Side-chain preferences of a minibinder against a DUF6292 protein

A tryptophan in the amino-terminal loop of the target, a DUF6292 domain-containing protein from Pseudonocardiaceae, was the most distinctive residue of the site. It lay beside a phenylalanine, on a surface that continued along a helix and into neighbouring loops. All structures and binding effects described here were computed, and none was measured.

Target sequence: MDWEFDDDSAARALLAYVSKVTRALGLSGECSCVQSDGSRLGAYLALDGHLPGFADRDVALLWEEGRGWAVAVEADSAEPPFVLARLRGPVLPEPAAVARWVEGLDLVDDDRTLLAAR

Starting minibinder, 63 residues: SARRILVQLTREGDAGLLLAFTQALIDTARSERERAMFQDIKRAAIEAFPEGRPEQLARRIAQ

In silico complex, binder last:
């Protein structure tokens, strides 16, 4: 009999990892959660600002077991968020790598990106 | 789901990421038995990657 895992160990480790990602993004952690539905692990991190072209939709990062990180915008109804892009590479990259990827998305606050473009 | 994540990290071939997540499992373990198990997995990973045998490790984790 080799190694035997319980269901809660990965959720605890993922929460610790997501906390590091949240800090690397400069977020408070209140914008994140980890869930397990008994089958697959996931995480959700609300981001500040908006994606270009989606000024009317909240933006978030999703982490999905087996798929890694994705950026998504919220749908209008009870539908799941619309995934717009996935971070290529490993499913659990260094927190700083996730932060660099998010920086490349060029999220906009209301007037701040217009001012910075000057 | 620790099993599936560890198998995936092992097969991706990035020993650094596997060791980092295994360390998170060690650091958040709630029992000495669970901690010792993840420490054993960490030792197995340290041995497997220099030997070029990560698929054998992945199969052992997957059972």
């Amino acid at each position: 009999m080799d190694w035997e895992f319980d269901d809660d160990s990965a959720a605890r480790a993922l929460l610790a990892y997501v906390s590091k990602v949240t800090r690397a993004l400069g977020l408070s952690g209140e914008c994140s959660c980890v869930q397990s539905d008994g089958s697959r692990l996931g995480a959700y991190l609300a981001l500040d600002g908006h994606l270009p072209g989606f000024a009317d939709r909240d933006v978030a990062l999703l982490w999905e077991e087996g798929r890694g990180w994705a950026v998504a915008v919220e749908a209008d109804s009870a539908e799941p968020p619309f995934v717009l892009a996935r971070l290529r590479g490993p499913v659990l990259p260094e927190p700083a790598a996730v932060a660099r990827w998010v920086e490349g998305l060029d999220l906009v606050d209301d007037d701040r990106t217009l001012l910075a473009a000057r | 789901s620790a099993r599936r994540i560890l198998v995936q990290l092992t097969r991706e071939g990035d020993a650094g990421l596997l060791l980092a997540f295994t360390q998170a499992l060690i650091d958040t373990a709630r029992s000495e038995r669970e901690r010792a198990m993840f420490q054993d997995i960490k030792r197995a990973a340290i041995e497997a990657f220099p030997e070029g045998r990560p698929e054998q490790l992945a199969r052992r984790i997957a059972q």

The binder's third and fourth helices surrounded target Trp3, while target Phe5 lay among residues of the first, third and fourth. The second helix crossed target Ser9, Arg12 and Ala13, and the first reached the loops bearing target Glu65 and Pro90 to Leu92. Each variant carried binder mutations made on the template, meaning the best design so far.

With D40A+L57A+R60Q, computed binding went down sharply. All three original residues had touched target Trp3, and Asp40 had also hydrogen-bonded to it. No reliable complex was predicted, but the shorter side chains probably left the indole ring poorly enclosed.

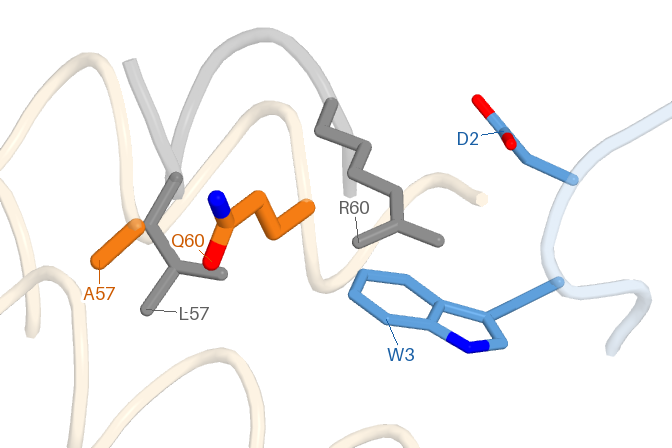
R60Q and L57A, laid onto the template's pose near target Asp2 and Trp3, with old side chains gray, new ones orange and target residues blue. Each close-up shows one of several predicted models, with close polar atoms joined by dashes; a bond that most other predictions lack is treated as absent in the text.

A2L+R4F+R30K sent computed binding up and became the template. Binder Leu2 met target Phe5 and Ala10 as alanine had, perhaps filling the space more fully. Phe4 rested against target Glu65 and Gly66, giving up arginine's salt bridge to Glu65 and hydrogen bond to target Ser39, but also its proximity to the positive target Arg40. Lys30 stayed beside target Arg12. Elsewhere, binder Glu34 gained a hydrogen bond to target Ser9, and binder Leu17 lost touch with target Leu92. No single mutation could be credited.

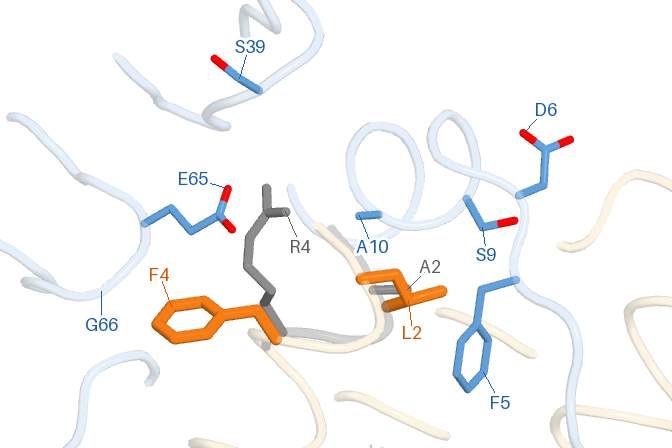
A2L and R4F among target Phe5, Ala10, Ser39, Glu65 and Gly66.

Computed binding went far down for L6K+F21Y+I41F, which could not be placed with confidence. Binder Leu6 and Ile41 had flanked target Phe5, with Ile41 also meeting target Trp3, and binder Phe21 had touched target Ala13 and Leu92. A charge, a hydroxyl or added bulk could each have disturbed these nonpolar contacts.

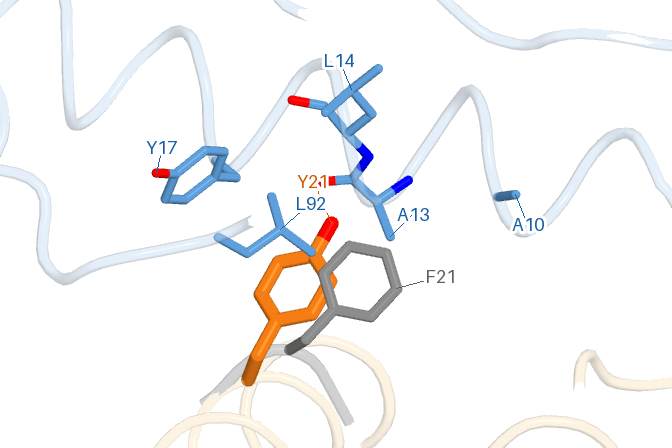
F21Y on the template's pose, near target Ala10, Ala13, Tyr17 and Leu92.

The single mutation A29G drove computed binding steeply down. Ala29, in the loop after the second helix, had only grazed target Arg12, so contacts did not explain the loss of a dependable pose. Glycine's flexibility may have loosened the turn.

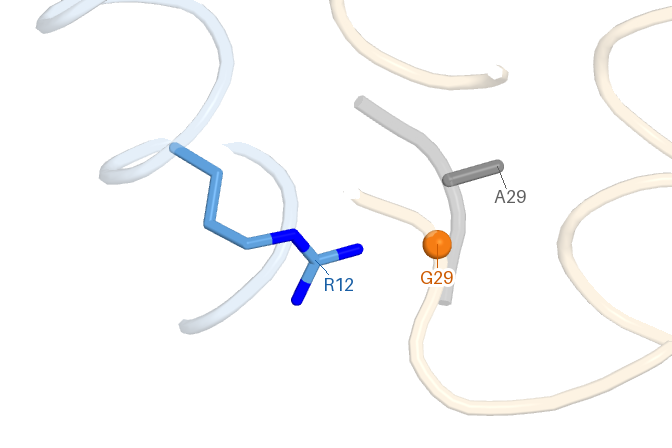
A29G beside target Arg12.

For R3F+F4N+L17M, computed binding went down by a wide margin. Binder Phe3 still touched target Phe5 but lacked arginine's hydrogen bond to the backbone of target Trp3. Asn4 hydrogen-bonded to target Glu65, and Met17 left target Pro90 while adding target Tyr17, Leu92 and Glu94. The unmutated binder Gln8 lost its hold on target Gly66. The new contacts apparently failed to compensate for those lost along the first helix.

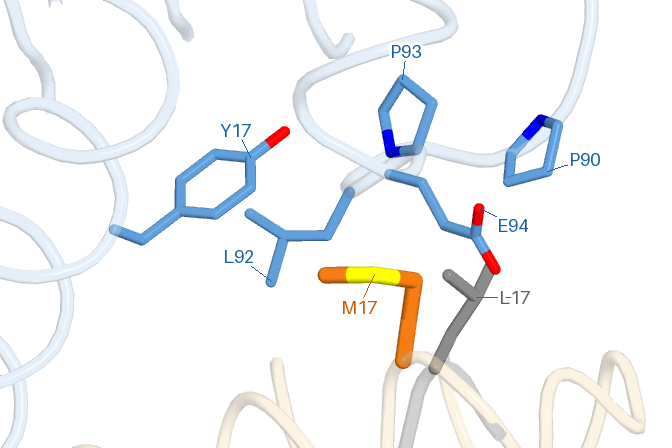
L17M with target Tyr17, Pro90, Leu92, Pro93 and Glu94.

Q8V alone brought computed binding far down and left the binding mode uncertain. From the first helix, Gln8 had lain against target Gly66 and Val91 and hydrogen-bonded to the Gly66 backbone. Valine is shorter, less suited to helices and unable to make that bond, which suggested that this loop favored a long polar partner.

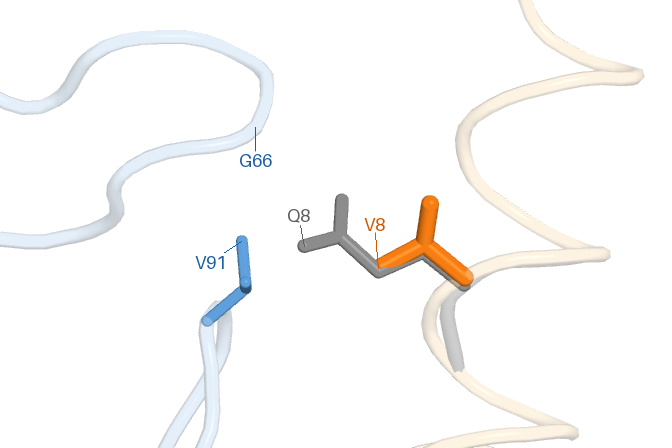
Q8V next to target Gly66 and Val91.

Under L9G+K30Q+I41V, computed binding went down heavily, and no trustworthy complex emerged. Binder Leu9 had covered target Leu92, Lys30 had adjoined target Arg12, and Ile41 had met target Trp3 and Phe5. Lost hydrophobic surface and a glycine within the first helix were plausible causes, although the mutations were not separated.

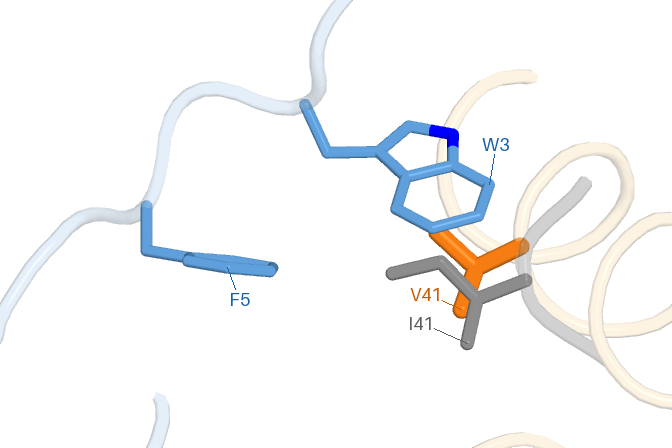
I41V superimposed on the template's pose, with target Trp3 and Phe5.

L2F+T28Y+F38L took computed binding a long way down. Binder Leu2 and Phe38 had both bordered target Phe5, while Thr28 had held target Arg12 through close contact and a backbone hydrogen bond. Redistributing aromatic bulk may have spoiled the fit, but the predicted arrangement was too uncertain to show how.

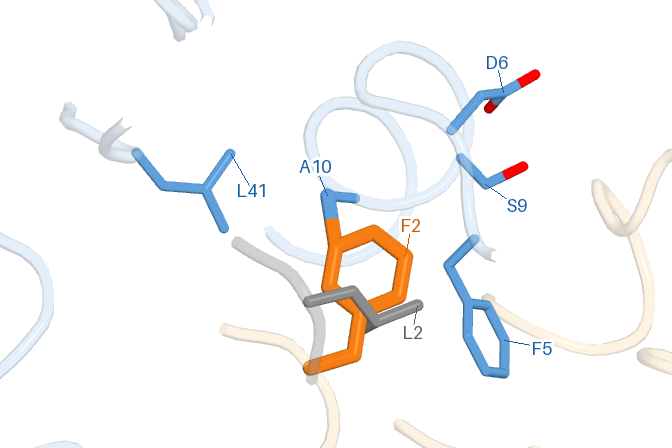
L2F amid target Phe5, Asp6, Ser9, Ala10 and Leu41.

Computed binding went down greatly with R3M+E12W+K30Q, for which no orientation was well supported. In the template, binder Arg3 and Glu12 had hydrogen-bonded to the backbones of target Trp3 and Val91, respectively, and Lys30 had lain by target Arg12. The two hydrophobic replacements possibly removed polar anchors at both ends of the first helix.

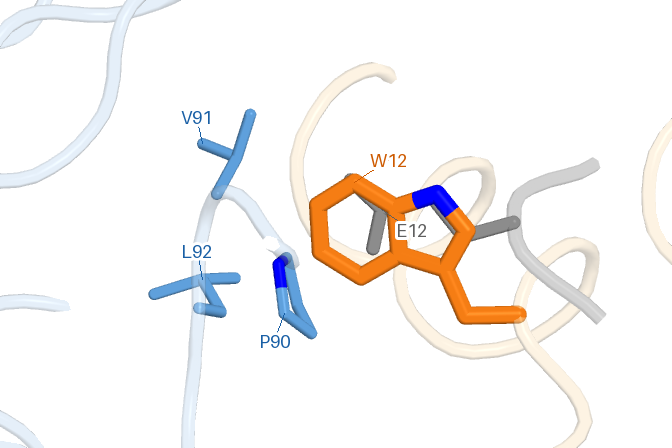
E12W by target Pro90, Val91 and Leu92.

On its own, E12I also sent computed binding far down, without a credible pose. Glu12 had leaned on target Pro90 while bonding to the backbone of target Val91. Isoleucine could offer only nonpolar contact, so glutamate's reach and polar tip seemed to matter even beside a hydrophobic loop.

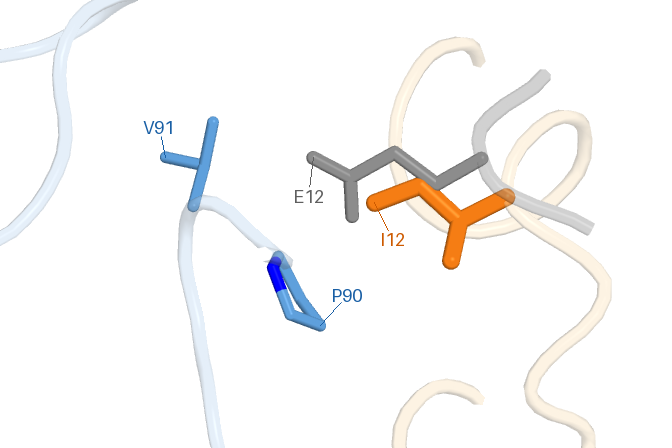
E12I alongside target Pro90 and Val91.

With A24N, computed binding went up substantially. Ala24, on the second helix, had touched only target Ala13. Asparagine preserved that contact, extended to target Ala16 and hydrogen-bonded to target Lys20. Its small amide appeared well matched to a spot where a flat alanine surface gave way to a charged side chain. This variant became the template.

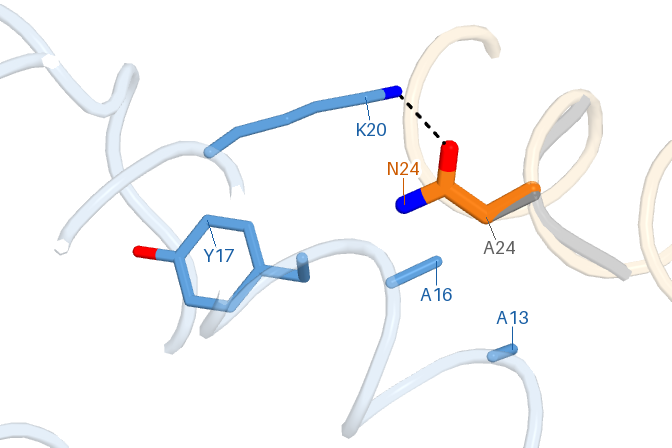
A24N facing target Ala13, Ala16, Tyr17 and Lys20.

Q8F+L25T+E34V pushed computed binding sharply down and gave no reliable complex. It removed the bond from binder Gln8 to target Gly66, the leucine covering target Ser9 and Ala13, and the links from binder Glu34 to target Ser9 and Arg12. Given the result of Q8V, losing glutamine might have been enough.

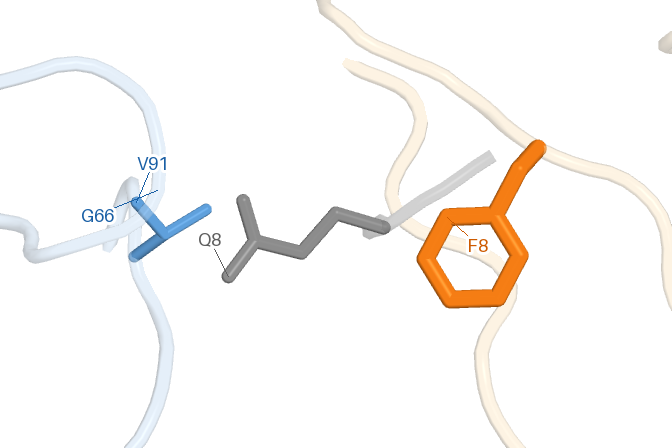
Q8F laid onto the template's pose by target Gly66 and Val91.

Computed binding went up with F4R+K30Q+P50E, and all three mutations were carried forward. The restored binder Arg4 regained its salt bridge to target Glu65 and its bond to the backbone of target Ser39, despite the nearby target Arg40. Gln30 gave up a salt bridge with target Asp8 but hydrogen-bonded to target Arg12, where lysine had presented a like charge. Binder position 50 made no persistent contact in either form. In addition, binder Ser1 bonded to target Ser39 and exchanged its backbone bond to Glu65 for a side-chain one, and binder Asp40 reached target Met1. The richer polar network may have explained the gain, though no mutation was isolated.

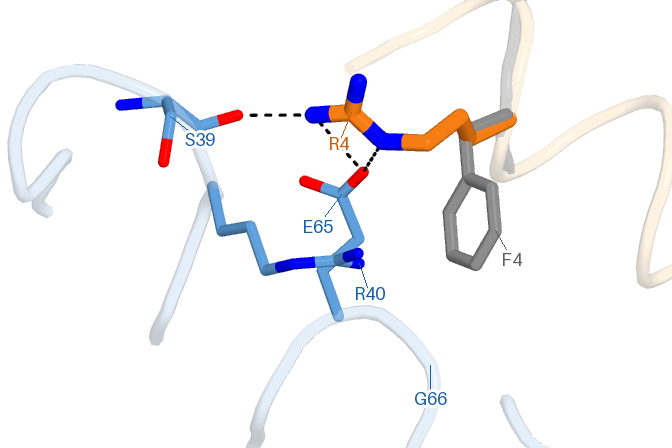
F4R with target Ser39, Arg40, Glu65 and Gly66.

After S1K+F21I+F38H, computed binding went far down, and the binder's placement became doubtful. Ser1 had fitted against target Leu41 while bonding to target Asp7, Ser39 and Glu65, a role that lysine was unlikely to reproduce. Replacing the phenylalanines that met target Ala13, Leu92 and Ser9 could also have contributed.

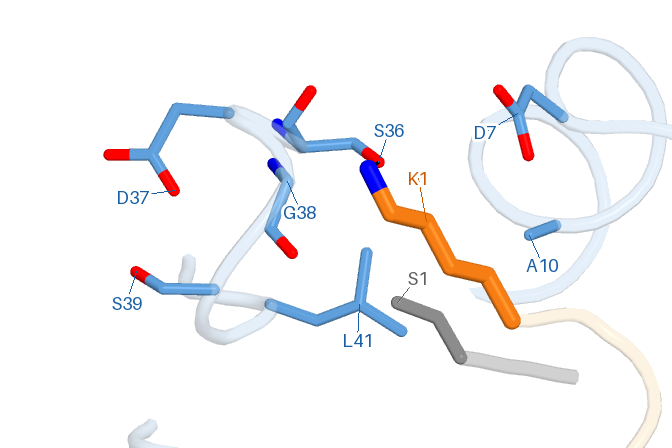
S1K near target Asp7, Ala10, Ser39 and Leu41.

Q30R left computed binding essentially unchanged, and the template kept Gln30. Arginine still lay against target Arg12, but a pairing of like charges replaced the hydrogen bond. That bond therefore seemed to contribute little, perhaps because a loop side chain could turn its charge toward water.

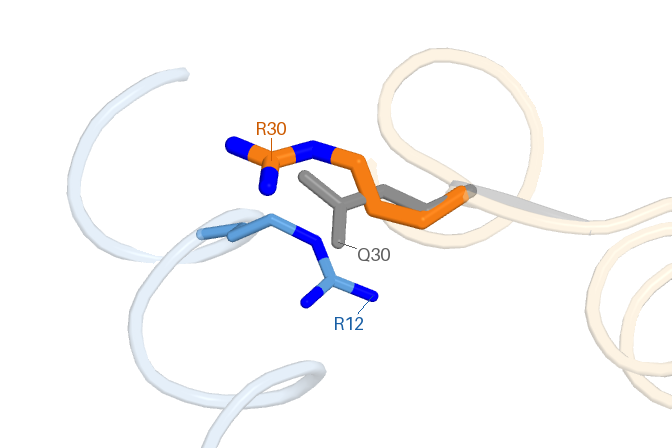
Q30R adjacent to target Arg12.

For S1D+E12S+A36R, computed binding went down steeply, with the pose unresolved. Aspartate put a negative charge where binder Ser1 had bonded to the acidic target Asp7 and Glu65, and Ser12 was probably too short to reach the backbone of target Val91. Binder Ala36 had merely brushed target Met1, so its contacts offered little explanation.

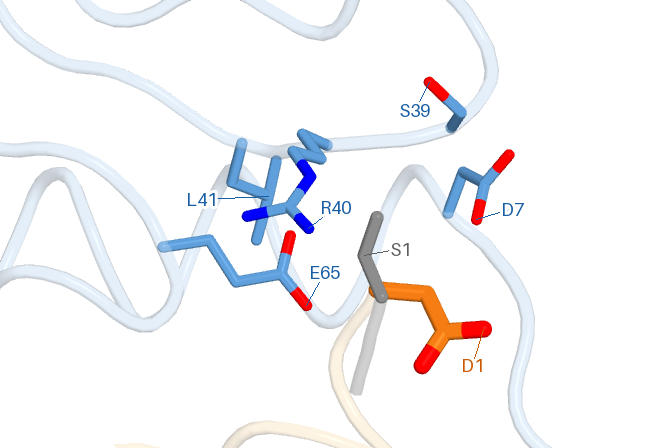
S1D among target Asp7, Ser39, Arg40, Leu41 and Glu65.

L2N+L9Q+E34Q moved computed binding far down and yielded no convincing complex. Polar amides replaced the leucines that had covered target Phe5 and Ala10 and target Val91 and Leu92, while Gln34 could not retain the salt bridge to target Arg12. Both hydrophobic burial and charge pairing probably suffered.

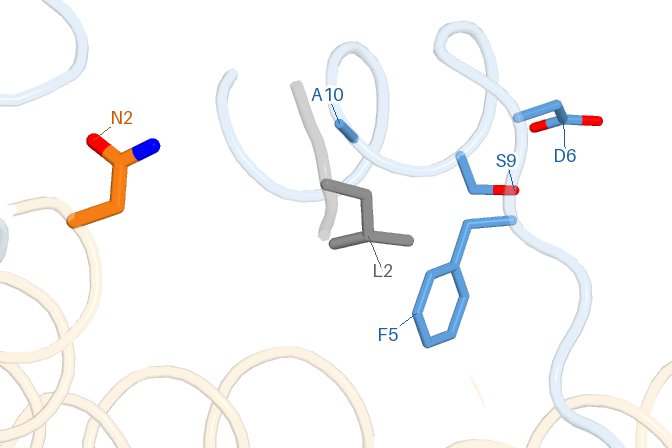
L2N overlaid on the template's pose, with target Phe5, Asp6, Ser9 and Ala10.

With F21Y+M37Y+F38Y, computed binding went down. Each tyrosine formed a hydrogen bond: Tyr21 to the backbone of target Ala10, Tyr37 to that of target Glu4, and Tyr38 to target Ser9. However, binder residues 37 and 41 lost contact with target Phe5, and target Trp3 lost its bond to binder Asp40 and its contact with binder Ala44. The added bonds apparently did not repay a looser fit around the target's aromatic pair.

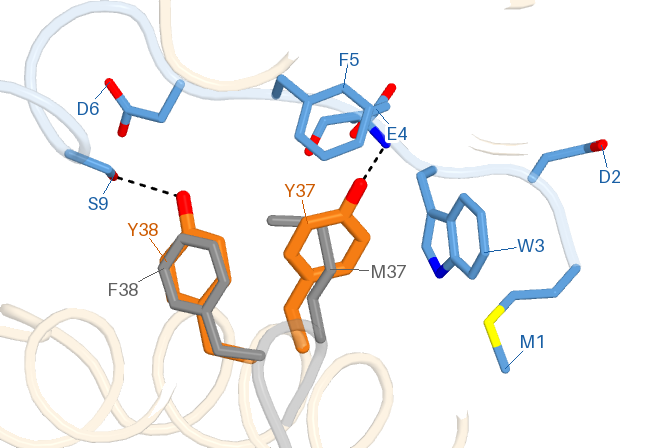
M37Y and F38Y beside target Trp3, Glu4, Phe5 and Ser9.

The best design overall was thus the template established by F4R+K30Q+P50E. It differed from the start by A2L+A24N+R30Q+P50E, had far higher computed binding, and formed a confidently predicted interface.

Final sequence: SLRRILVQLTREGDAGLLLAFTQNLIDTAQSERERAMFQDIKRAAIEAFEEGRPEQLARRIAQ

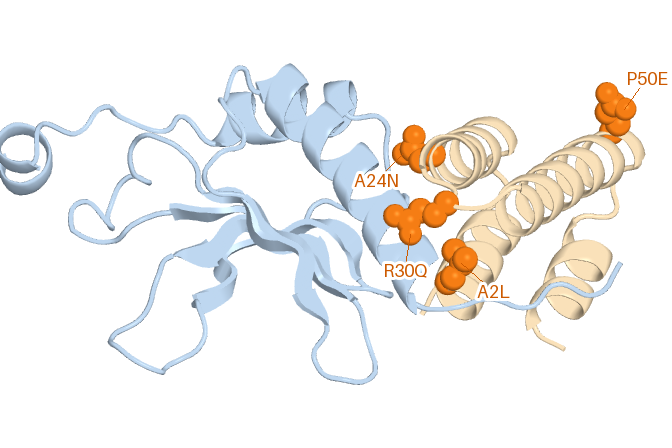
The final complex, with the target pale blue, the binder pale orange and the side chains that differ from the start as orange spheres.

Taken together, the predictions favored a close, largely nonpolar enclosure of target Trp3 and Phe5, supplied by binder Leu2, Leu6, Met37, Ile41, Ala44, Leu57 and Ile61 and edged by Asp40 and Arg60. Hydrophobic binder Leu9, Phe21, Leu25 and Phe38 covered the target helix and Leu92 loop. The preferred design also had a small hydroxyl at binder position 1 and arginine at 4 facing target Glu65, and an acid at 34 facing target Arg12, although these assignments rested on contacts and combined mutations. Single mutations gave firmer support to binder Gln8 and Glu12 as long polar partners for the target's loop backbones, to Asn24 as a partner for target Lys20, and to alanine over glycine at 29, while position 30 accepted glutamine or arginine. The predictions disfavored hydrophobic replacements at 8 and 12, glycine in that turn, and combinations that trimmed the nonpolar contacts or made them polar, even when new hydrogen bonds formed.